Side Chains at the Interface of a Minibinder and Aminopyrimidine Aminohydrolase

A glutamate projecting from a helix, beside a loop that is itself acidic, marks this site on the target, aminopyrimidine aminohydrolase. Facing it is a 63-residue minibinder.

Target sequence: MKFSERLYQELQPIWRKNHAHPFVQGIGDGTLEKEKFRFFMVQDYLYLIDYAKLFALGAVKATDVETMGRFASLLNSTLNEEMSLHREYAKKFDVTEEEFAKATPSPTTLAYTHYMLHVGQNGTLADLVAAILPCMWSYWEIGKELNEIPGANENEFYGEWIQMYSSKEFGQLAIWCIDLLDQLTTELPEKDLKRLEEIFLNTTRFEYMFWDMSYNLAMWPTDE

Starting binder: GMYYFAGDPALYREAFAMLKEMRDAGSSDEEMDRAAERFIEENPDVNETYVRIANRIAKWNGR

Folding the sequences together gives this model.
């Protein structure tokens, strides 16, 4: 059994919690309050900056030129294409450039991004890939699921999100990352596989917390 | 294939700039749709989903 197949089977309970979260379901049925999605987009912008740094670390840790080049391309695309489109999409929710410039991370955003950066800095390439993969894979699975809801991908506010993450192109990115993890884990002993499972589980947990943070508009409790 | 987002970044900047300029100049939704599809046709390795989403966002932001 490929390591990715093992992960997919073992993590179904938490994966189903992510899919079932009211934020995610609200994207699909169009009922999510726009204020919650705008909060999400501001925090996701900060997340993407740090996520791009993980692609830089992936390029450094890669042991072949093709993998190095792919991480370099992902870094460049994230900074120049994805974040630009993100800012333009955010205008539908009245998020301004000044608001992005002044944004600070929530405790959840900080913990999620710093966990991944810690793992990516101090671990192997396999550790880094296990840390970053849940974001790609779960979004693709969610996007495909929501795309099956009649009218969801044409919704005025959330249709773009669903179309992006259900797309062939995003799926190809997720598959590349899945295949890379499977390649890196082919000969690893069980102790290393258990470590990688824990990393993957933790970033999946942070992804749930990210939905939950956004649904509850949760910053620092001490700022209330 | 596997590197669609890893293609030429200049193409994506070019597509988005074209669509934004057309919106700012008051182009119709139909004119912008044709321009987006022509761009995809002329650039067979481009991320088609990105271009179509960018077009949809550009049209909305011109309202």
């Amino acid at each position: 059994m490929k390591f990715s197949e093992r992960l997919y089977q073992e993590l179904q309970p938490i994966w189903r919690k992510n899919h079932a979260h009211p934020f995610v379901q609200g994207i699909g049925d169009g009922t999510l309050e726009k204020e919650k999605f705008r909060f999400f987009m501001v925090q996701d912008y900060l997340y993407l900056i740090d996520y791009a740094k993980l692609f830089a670390l992936g390029a450094v840790k890669a042991t072949d030129v093709e993998t190095m080049g792919r991480f370099a391309s992902l870094l460049n695309s994230t900074l120049n294409e994805e974040m630009s489109l993100h800012r333009e999409y955010a205008k539908k929710f009245d998020v301004t450039e000044e608001e992005f410039a002044k944004a600070t991370p929530s405790p959840t955003t900080l913990a999620y991004t710093h966990y991944m950066l810690h793992v990516g800095q101090n671990g192997t390439l396999a550790d880094l890939v296990a840390a970053i993969l849940p974001c790609m894979w779960s979004y693709w699975e969610i996007g495909k699921e929501l795309n099956e809801i009649p009218g969801a991908n044409e919704n005025e506010f959330y249709g773009e999100w669903i179309q992006m993450y259900s797309s062939k192109e995003f799926g190809q990115l997720a598959i590349w990352c899945i295949d890379l993890l499977d390649q890196l884990t082919t000969e690893l002993p069980e102790k290393d596989l258990k470590r990688l499972e824990e990393i993957f589980l933790n970033t999946t947990r942070f992804e749930y917390m990210f939905w939950d943070m956004s649904y509850n508009l949760a910053m620092w409790p001490t700022d209330e | 294939g596997m590197y669609y987002f890893a293609g030429d970044p200049a193409l994506y900047r070019e597509a988005f700039a074209m669509l934004k300029e057309m919106r700012d100049a008051g182009s119709s939704d139909e004119e912008m749709d044709r321009a987006a599809e022509r761009f995809i046709e002329e650039n067979p390795d481009v991320n088609e989903t990105y271009v179509r989403i960018a077009n949809r966002i550009a049209k909305w932001n011109g309202r």

That glutamate is the target's Glu160. All structures and changes in binding described here come from computation, and none from experiment. Each trial mutates the parent sequence, meaning the best binder so far, and is compared with it.

1. What happens with P9Y/T49Y, given that binder Pro9 rests against target Asn76 and Glu81, while binder Thr49 touches target Ser167 and hydrogen-bonds to Glu169? Predicted affinity decreases sharply. The binder can no longer be placed reliably, so no new contacts can be trusted. Tyrosine may be too bulky for one or both of these positions.

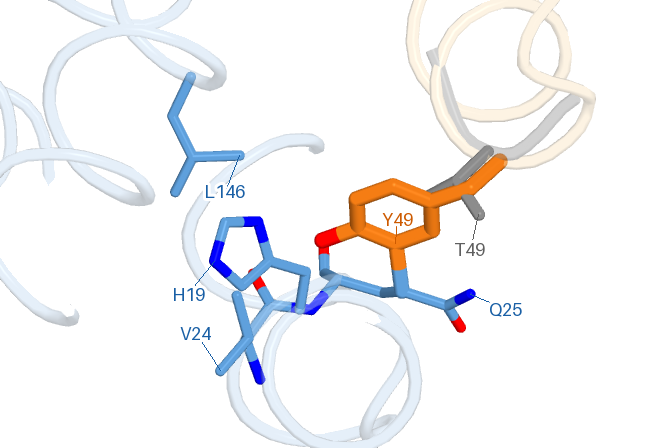
T49Y with target His19, Val24, Gln25 and Leu146, the old binder laid onto the new pose; in close-ups the old side chain is gray, the new one orange and target residues blue. Throughout, dashed lines are the polar contacts of just the one model drawn; the text follows the consensus of the predictions, so the two can differ.

2. How does A54L/R56E fare? Binder Ala54 only grazes target Leu85, whereas binder Arg56, though near target Lys92, forms salt bridges with Glu154 and Glu160 and hydrogen bonds to the backbone of Asn153, Glu154 and Asn155. The predicted effect is strongly negative, and no dependable pose emerges. A carboxylate among glutamates is probably repelled, although the larger leucine may share the blame.

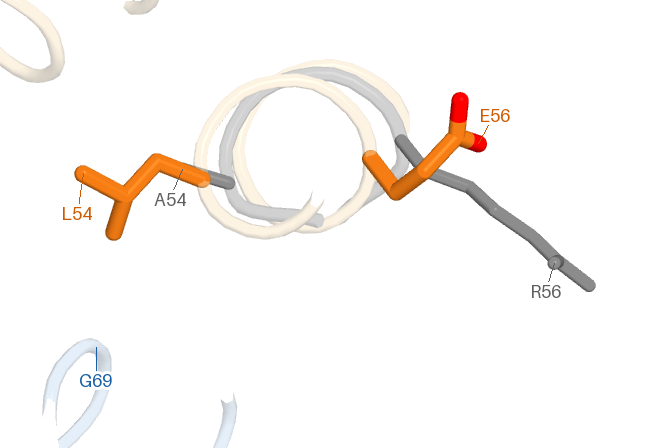
A54L/R56E with target Gly69, the old binder overlaid on the new pose.

3. What if R56N alone replaces that arginine, with its bridges to target Glu154 and Glu160, by a neutral amide? Predicted affinity decreases. The pose shifts, and binder Asn56 merely leans on target Glu160, without the salt bridges or backbone hydrogen bonds. The acidic patch seems to need arginine's charge, its reach, or both.

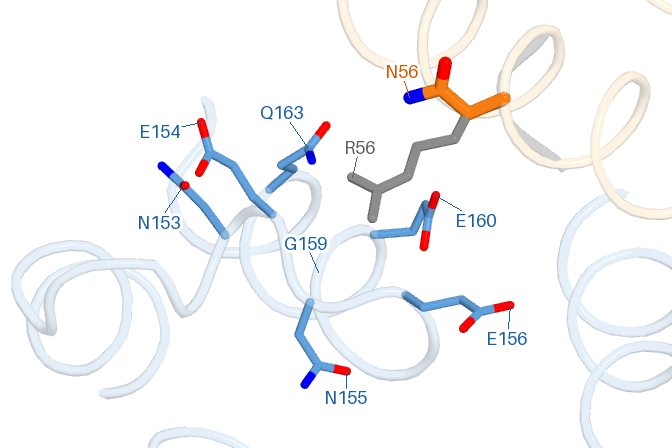
R56N among target Asn153, Glu154, Asn155, Glu156 and Glu160.

4. What follows from Y4F/E48A, where binder Tyr4 has no stable partner and binder Glu48 makes a backbone hydrogen bond to the like-charged target Glu169? Predicted affinity is essentially unchanged. In a shifted pose, binder Phe4 remains unengaged and Ala48 just brushes target Glu169. Any relief from repulsion may be offset as binder Arg56 loosens its hold on target Glu154.

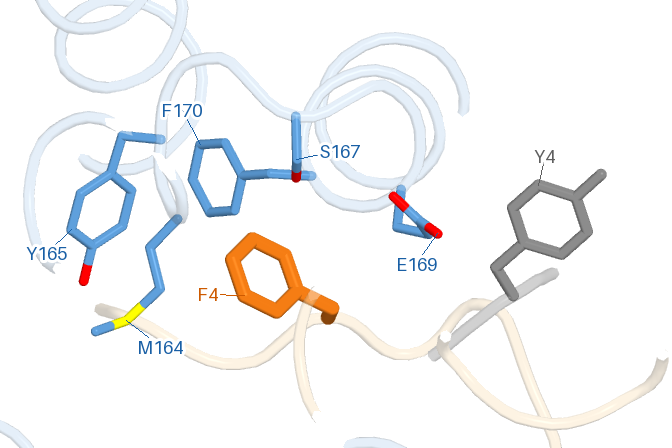
Y4F with target Met164, Tyr165, Glu169 and Phe170, the old binder overlaid on the new pose.

5. Binder Tyr12 lies against target Glu81, and binder Phe16 against target Glu88, so what does Y12K/F16H do? The predicted effect is positive, and this becomes the parent sequence. Binder Lys12 touches target Glu81 and forms a salt bridge with Glu82, while binder His16 meets target Ser84 and Leu85. The pose shifts, letting the backbone of binder Gly1 bond to target Asp44 and Tyr165. Lysine plausibly suits this acidic helix, but the trial does not separate the two mutations.

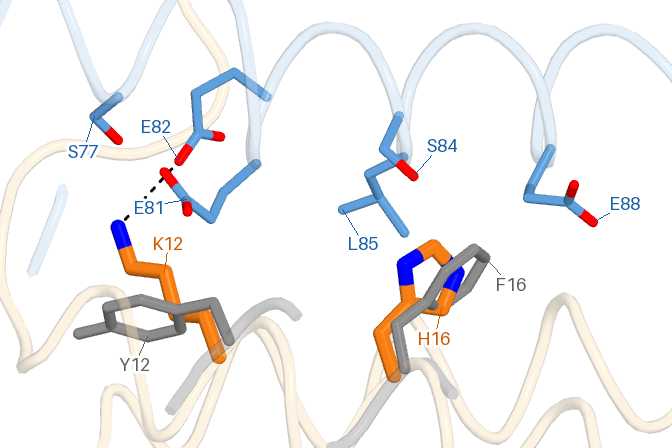
Y12K/F16H facing target Glu81, Glu82, Ser84, Leu85 and Glu88.

6. What comes of A6Y/E48K, when both binder residues adjoin target Glu169, Ala6 by packing and Glu48 by a backbone hydrogen bond? The predicted effect is neutral. Binder Tyr6 extends to target Gln172, and binder Lys48 keeps the backbone bond without gaining a salt bridge. Binder Gly1 loses its bond to target Tyr165, so small gains and losses may cancel.

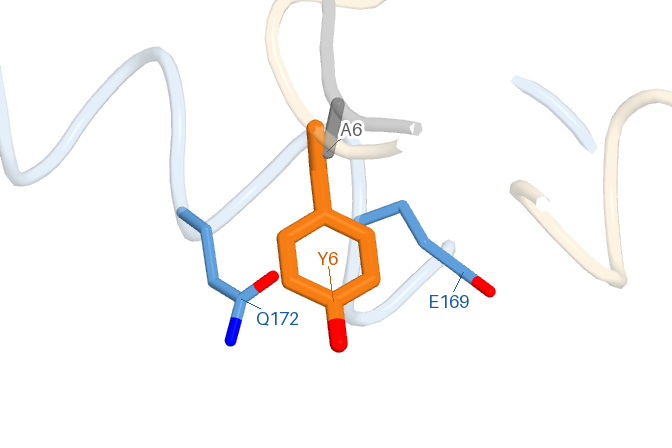
A6Y beside target Glu169 and Gln172.

7. Binder Ala58 makes no lasting contact with the target; what does lengthening it through A58M bring? Predicted affinity decreases. Binder Met58 reaches target Glu88, and binder Asn61 hydrogen-bonds to the same glutamate. However, binder Lys20 loses its salt bridge there, and binder His16 leaves target Leu85. The new contacts may be worth less than those they displace.

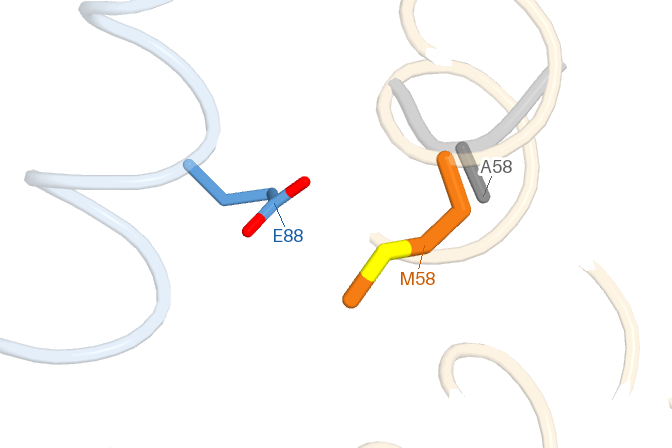
A58M next to target Glu88.

8. How about K20E/W60F, where binder Lys20 pairs with target Glu88, and binder Trp60 sits against target Lys92, Glu156 and Phe157, hydrogen-bonding to Glu156? Predicted affinity stays about level. Binder Phe60 keeps the packing without the hydrogen bond, suggesting that an aromatic ring suffices. Binder Glu20 now faces a like charge in target Glu88, and the contacts do not explain why this is tolerated.

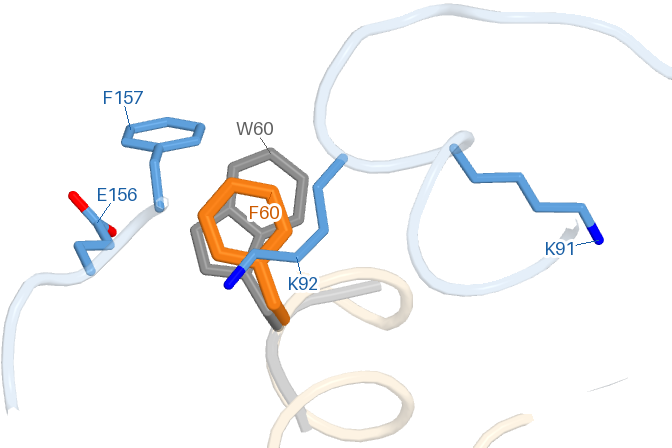
W60F with target Lys91, Lys92, Glu156 and Phe157.

9. Where does the conservative pair Y4F/K12R lead, with binder Tyr4 now touching target Glu82 and binder Lys12 forming a salt bridge to it? The predicted effect is negative. Binder Arg12 bridges to target Glu81 instead and bonds to Ser77, while binder Phe4 contacts target Glu82, Leu85 and Met164. Since Y4F was part of a neutral pair earlier, suspicion falls on the redirected salt bridge, though the parent sequence has since changed.

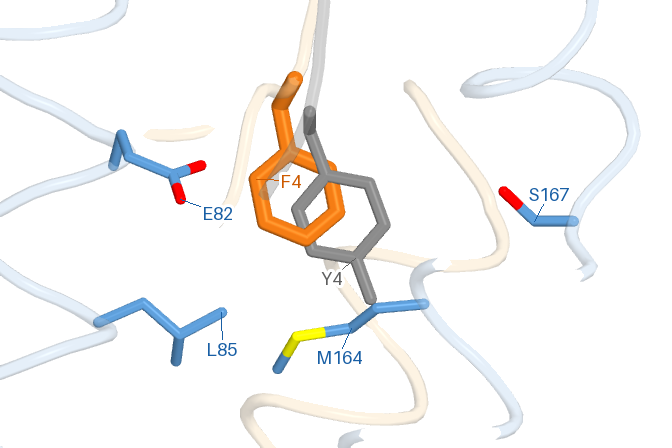
Y4F near target Glu82, Leu85, Met164 and Ser167.

10. What should we expect of H16F/A58M, with binder His16 on target Ser84 and Leu85, and binder Ala58 unengaged? Predicted affinity increases, and both mutations enter the parent sequence. Binder Phe16 spans target Ser84, Leu85 and Glu88, while binder Met58 and Asn61 again engage Glu88. This variant differs from that of trial 7 only at position 16, so phenylalanine outdoes histidine when Met58 is present, perhaps by keeping target Leu85 covered. Whether methionine itself helps remains open.

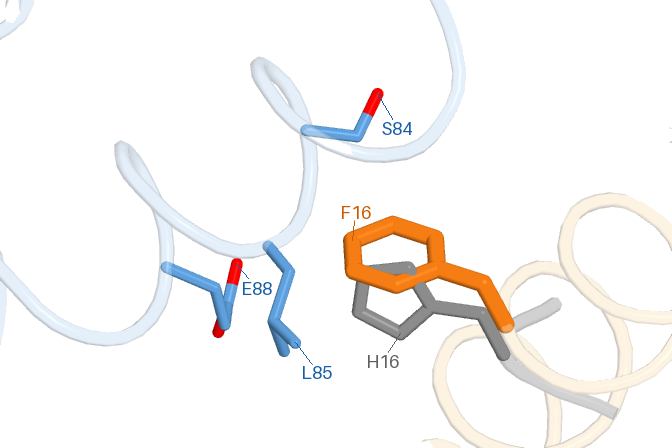
H16F against target Ser84, Leu85 and Glu88.

11. Binder Phe5 nestles among target Phe55, Leu74, Thr78 and Leu173, and binder Arg23 pairs with target Glu88 near Lys91; what does F5K/R23Q do? Predicted affinity hardly moves. The pose shifts, leaving binder Lys5 without a stable partner and Gln23 scarcely reaching the target. Binder Lys20 resumes its salt bridge with target Glu88, which may compensate for the arginine, but the tolerance for losing the ring is unexplained.

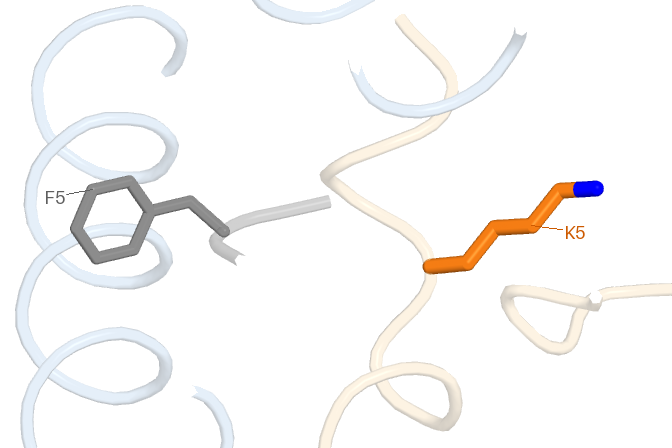
F5K, the old binder overlaid on the new pose, with no target residue near enough to draw.

12. What does M2P do to the binder's N-terminal loop, where Met2 contacts target Tyr51, Phe55 and Met136? The predicted effect is positive, and the parent sequence takes up the proline. Binder Pro2 settles among target Cys135, Met136, Tyr139, Tyr165 and Phe170. Binder Tyr3 gains target Phe170, and binder Tyr4 reaches target Leu48 and hydrogen-bonds to His86, although binder Lys12 loses its salt bridge. Proline's rigid, nonpolar ring probably suits this aromatic pocket and helps position its neighbours.

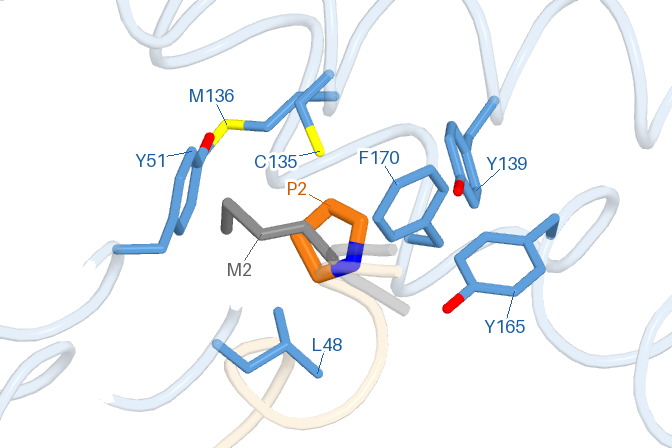
M2P amid target Cys135, Met136, Tyr139, Tyr165 and Phe170.

13. How does Y50I/N61L turn out, when binder Tyr50 hydrogen-bonds to target Glu81 and touches Leu85, and binder Asn61 bonds to the backbone and side chain of target Glu88? Predicted affinity decreases. Binder Ile50 retains target Leu85, and binder Leu61 lies against target Glu88 and Lys91. Neither side chain can donate a hydrogen bond, a likely cost that cannot be divided between them.

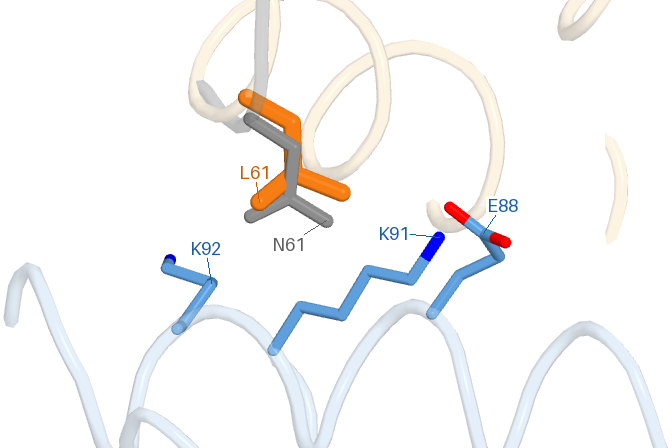
N61L with target Glu88, Lys91 and Lys92.

14. And P9E/F16L, with binder Pro9 now on target Ser77 and binder Phe16 across target Ser84, Leu85 and Glu88? There is a large decrease in predicted affinity. Binder Glu9 hydrogen-bonds to target Ser77 but sits close to Glu81, while binder Leu16 holds only target Ser84. Charge repulsion and thinner packing could both contribute, as could the rearranged contacts of the N-terminal loop.

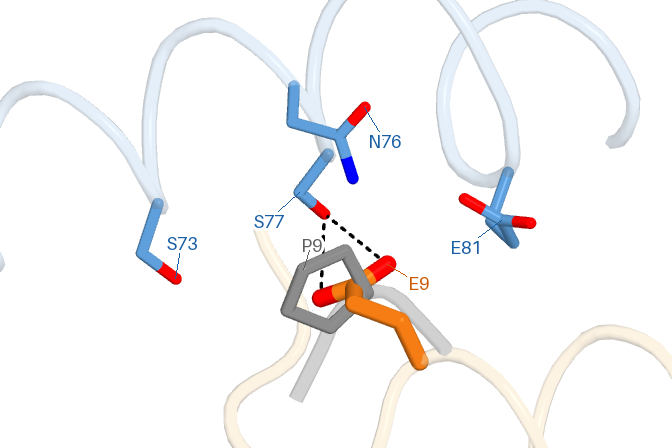
P9E near target Ser73, Asn76, Ser77 and Glu81.

15. What results from Y3F/N61R, given that binder Tyr3 lies among target Met164, Tyr165 and Phe170, and binder Asn61 bonds to target Glu88? The predicted effect is strongly negative. Binder Phe3 moves toward target Leu48, Glu82, Leu85 and His86, binder Tyr4 loses target Leu48 and Leu85, and binder Arg61 finds no lasting partner. The reshuffled loop, the lost asparagine bonds, or both may be responsible.

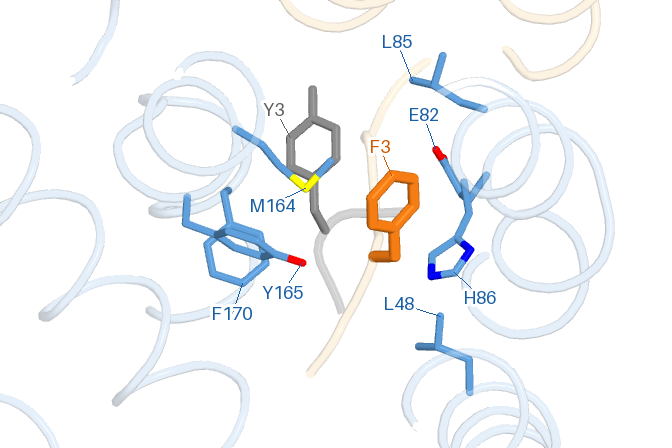
Y3F with target Leu48, Glu82, Leu85, His86, Met164, Tyr165 and Phe170.

The best design overall comes from trial 12. It carries M2P/Y12K/A58M, position 16 having returned to phenylalanine. Its predicted affinity is far above that of the start, and its interface is modelled with confidence.

Final binder: GPYYFAGDPALKREAFAMLKEMRDAGSSDEEMDRAAERFIEENPDVNETYVRIANRIMKWNGR

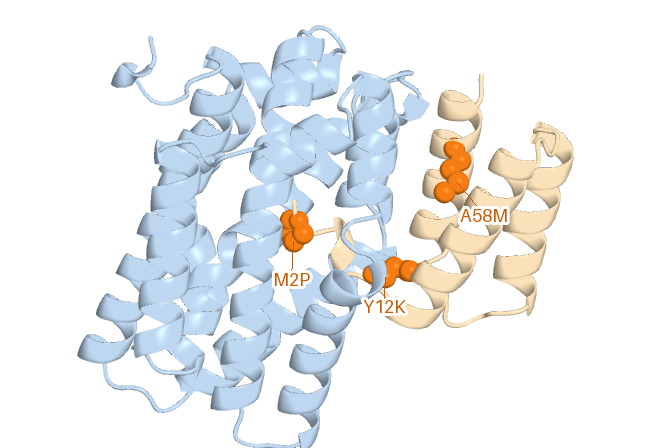
The whole final complex, with the target pale blue, the binder pale orange and side chains that differ from the start as orange spheres.

What, then, does this target want? In the pocket around target Met136, Tyr165 and Phe170, the predictions favor proline at binder position 2, followed by Tyr3 and Tyr4 packing nearby. At target Glu160 and its adjoining loop, they favor the long, positive side chain of binder Arg56. Binder Ile53 and Ile57 pack alongside but are never varied, and position 60 appears to accept either tryptophan or phenylalanine.

Along the target helix from Glu81 to Glu88, the favored designs offer phenylalanine at binder position 16, at least alongside Met58, and hydrogen-bond donors in Tyr50 and Asn61. They also carry Lys12, though its contacts fade in the final complex.

The predictions disfavor a short or acidic residue at binder position 56, and Met58 together with His16. On the less certain evidence of paired mutations, they also disfavor bulky rings at positions 9 and 49, glutamate at 9, leucine at 16, and leucine or arginine at 61. Even on this acidic surface, adding positive charge does not by itself raise predicted affinity.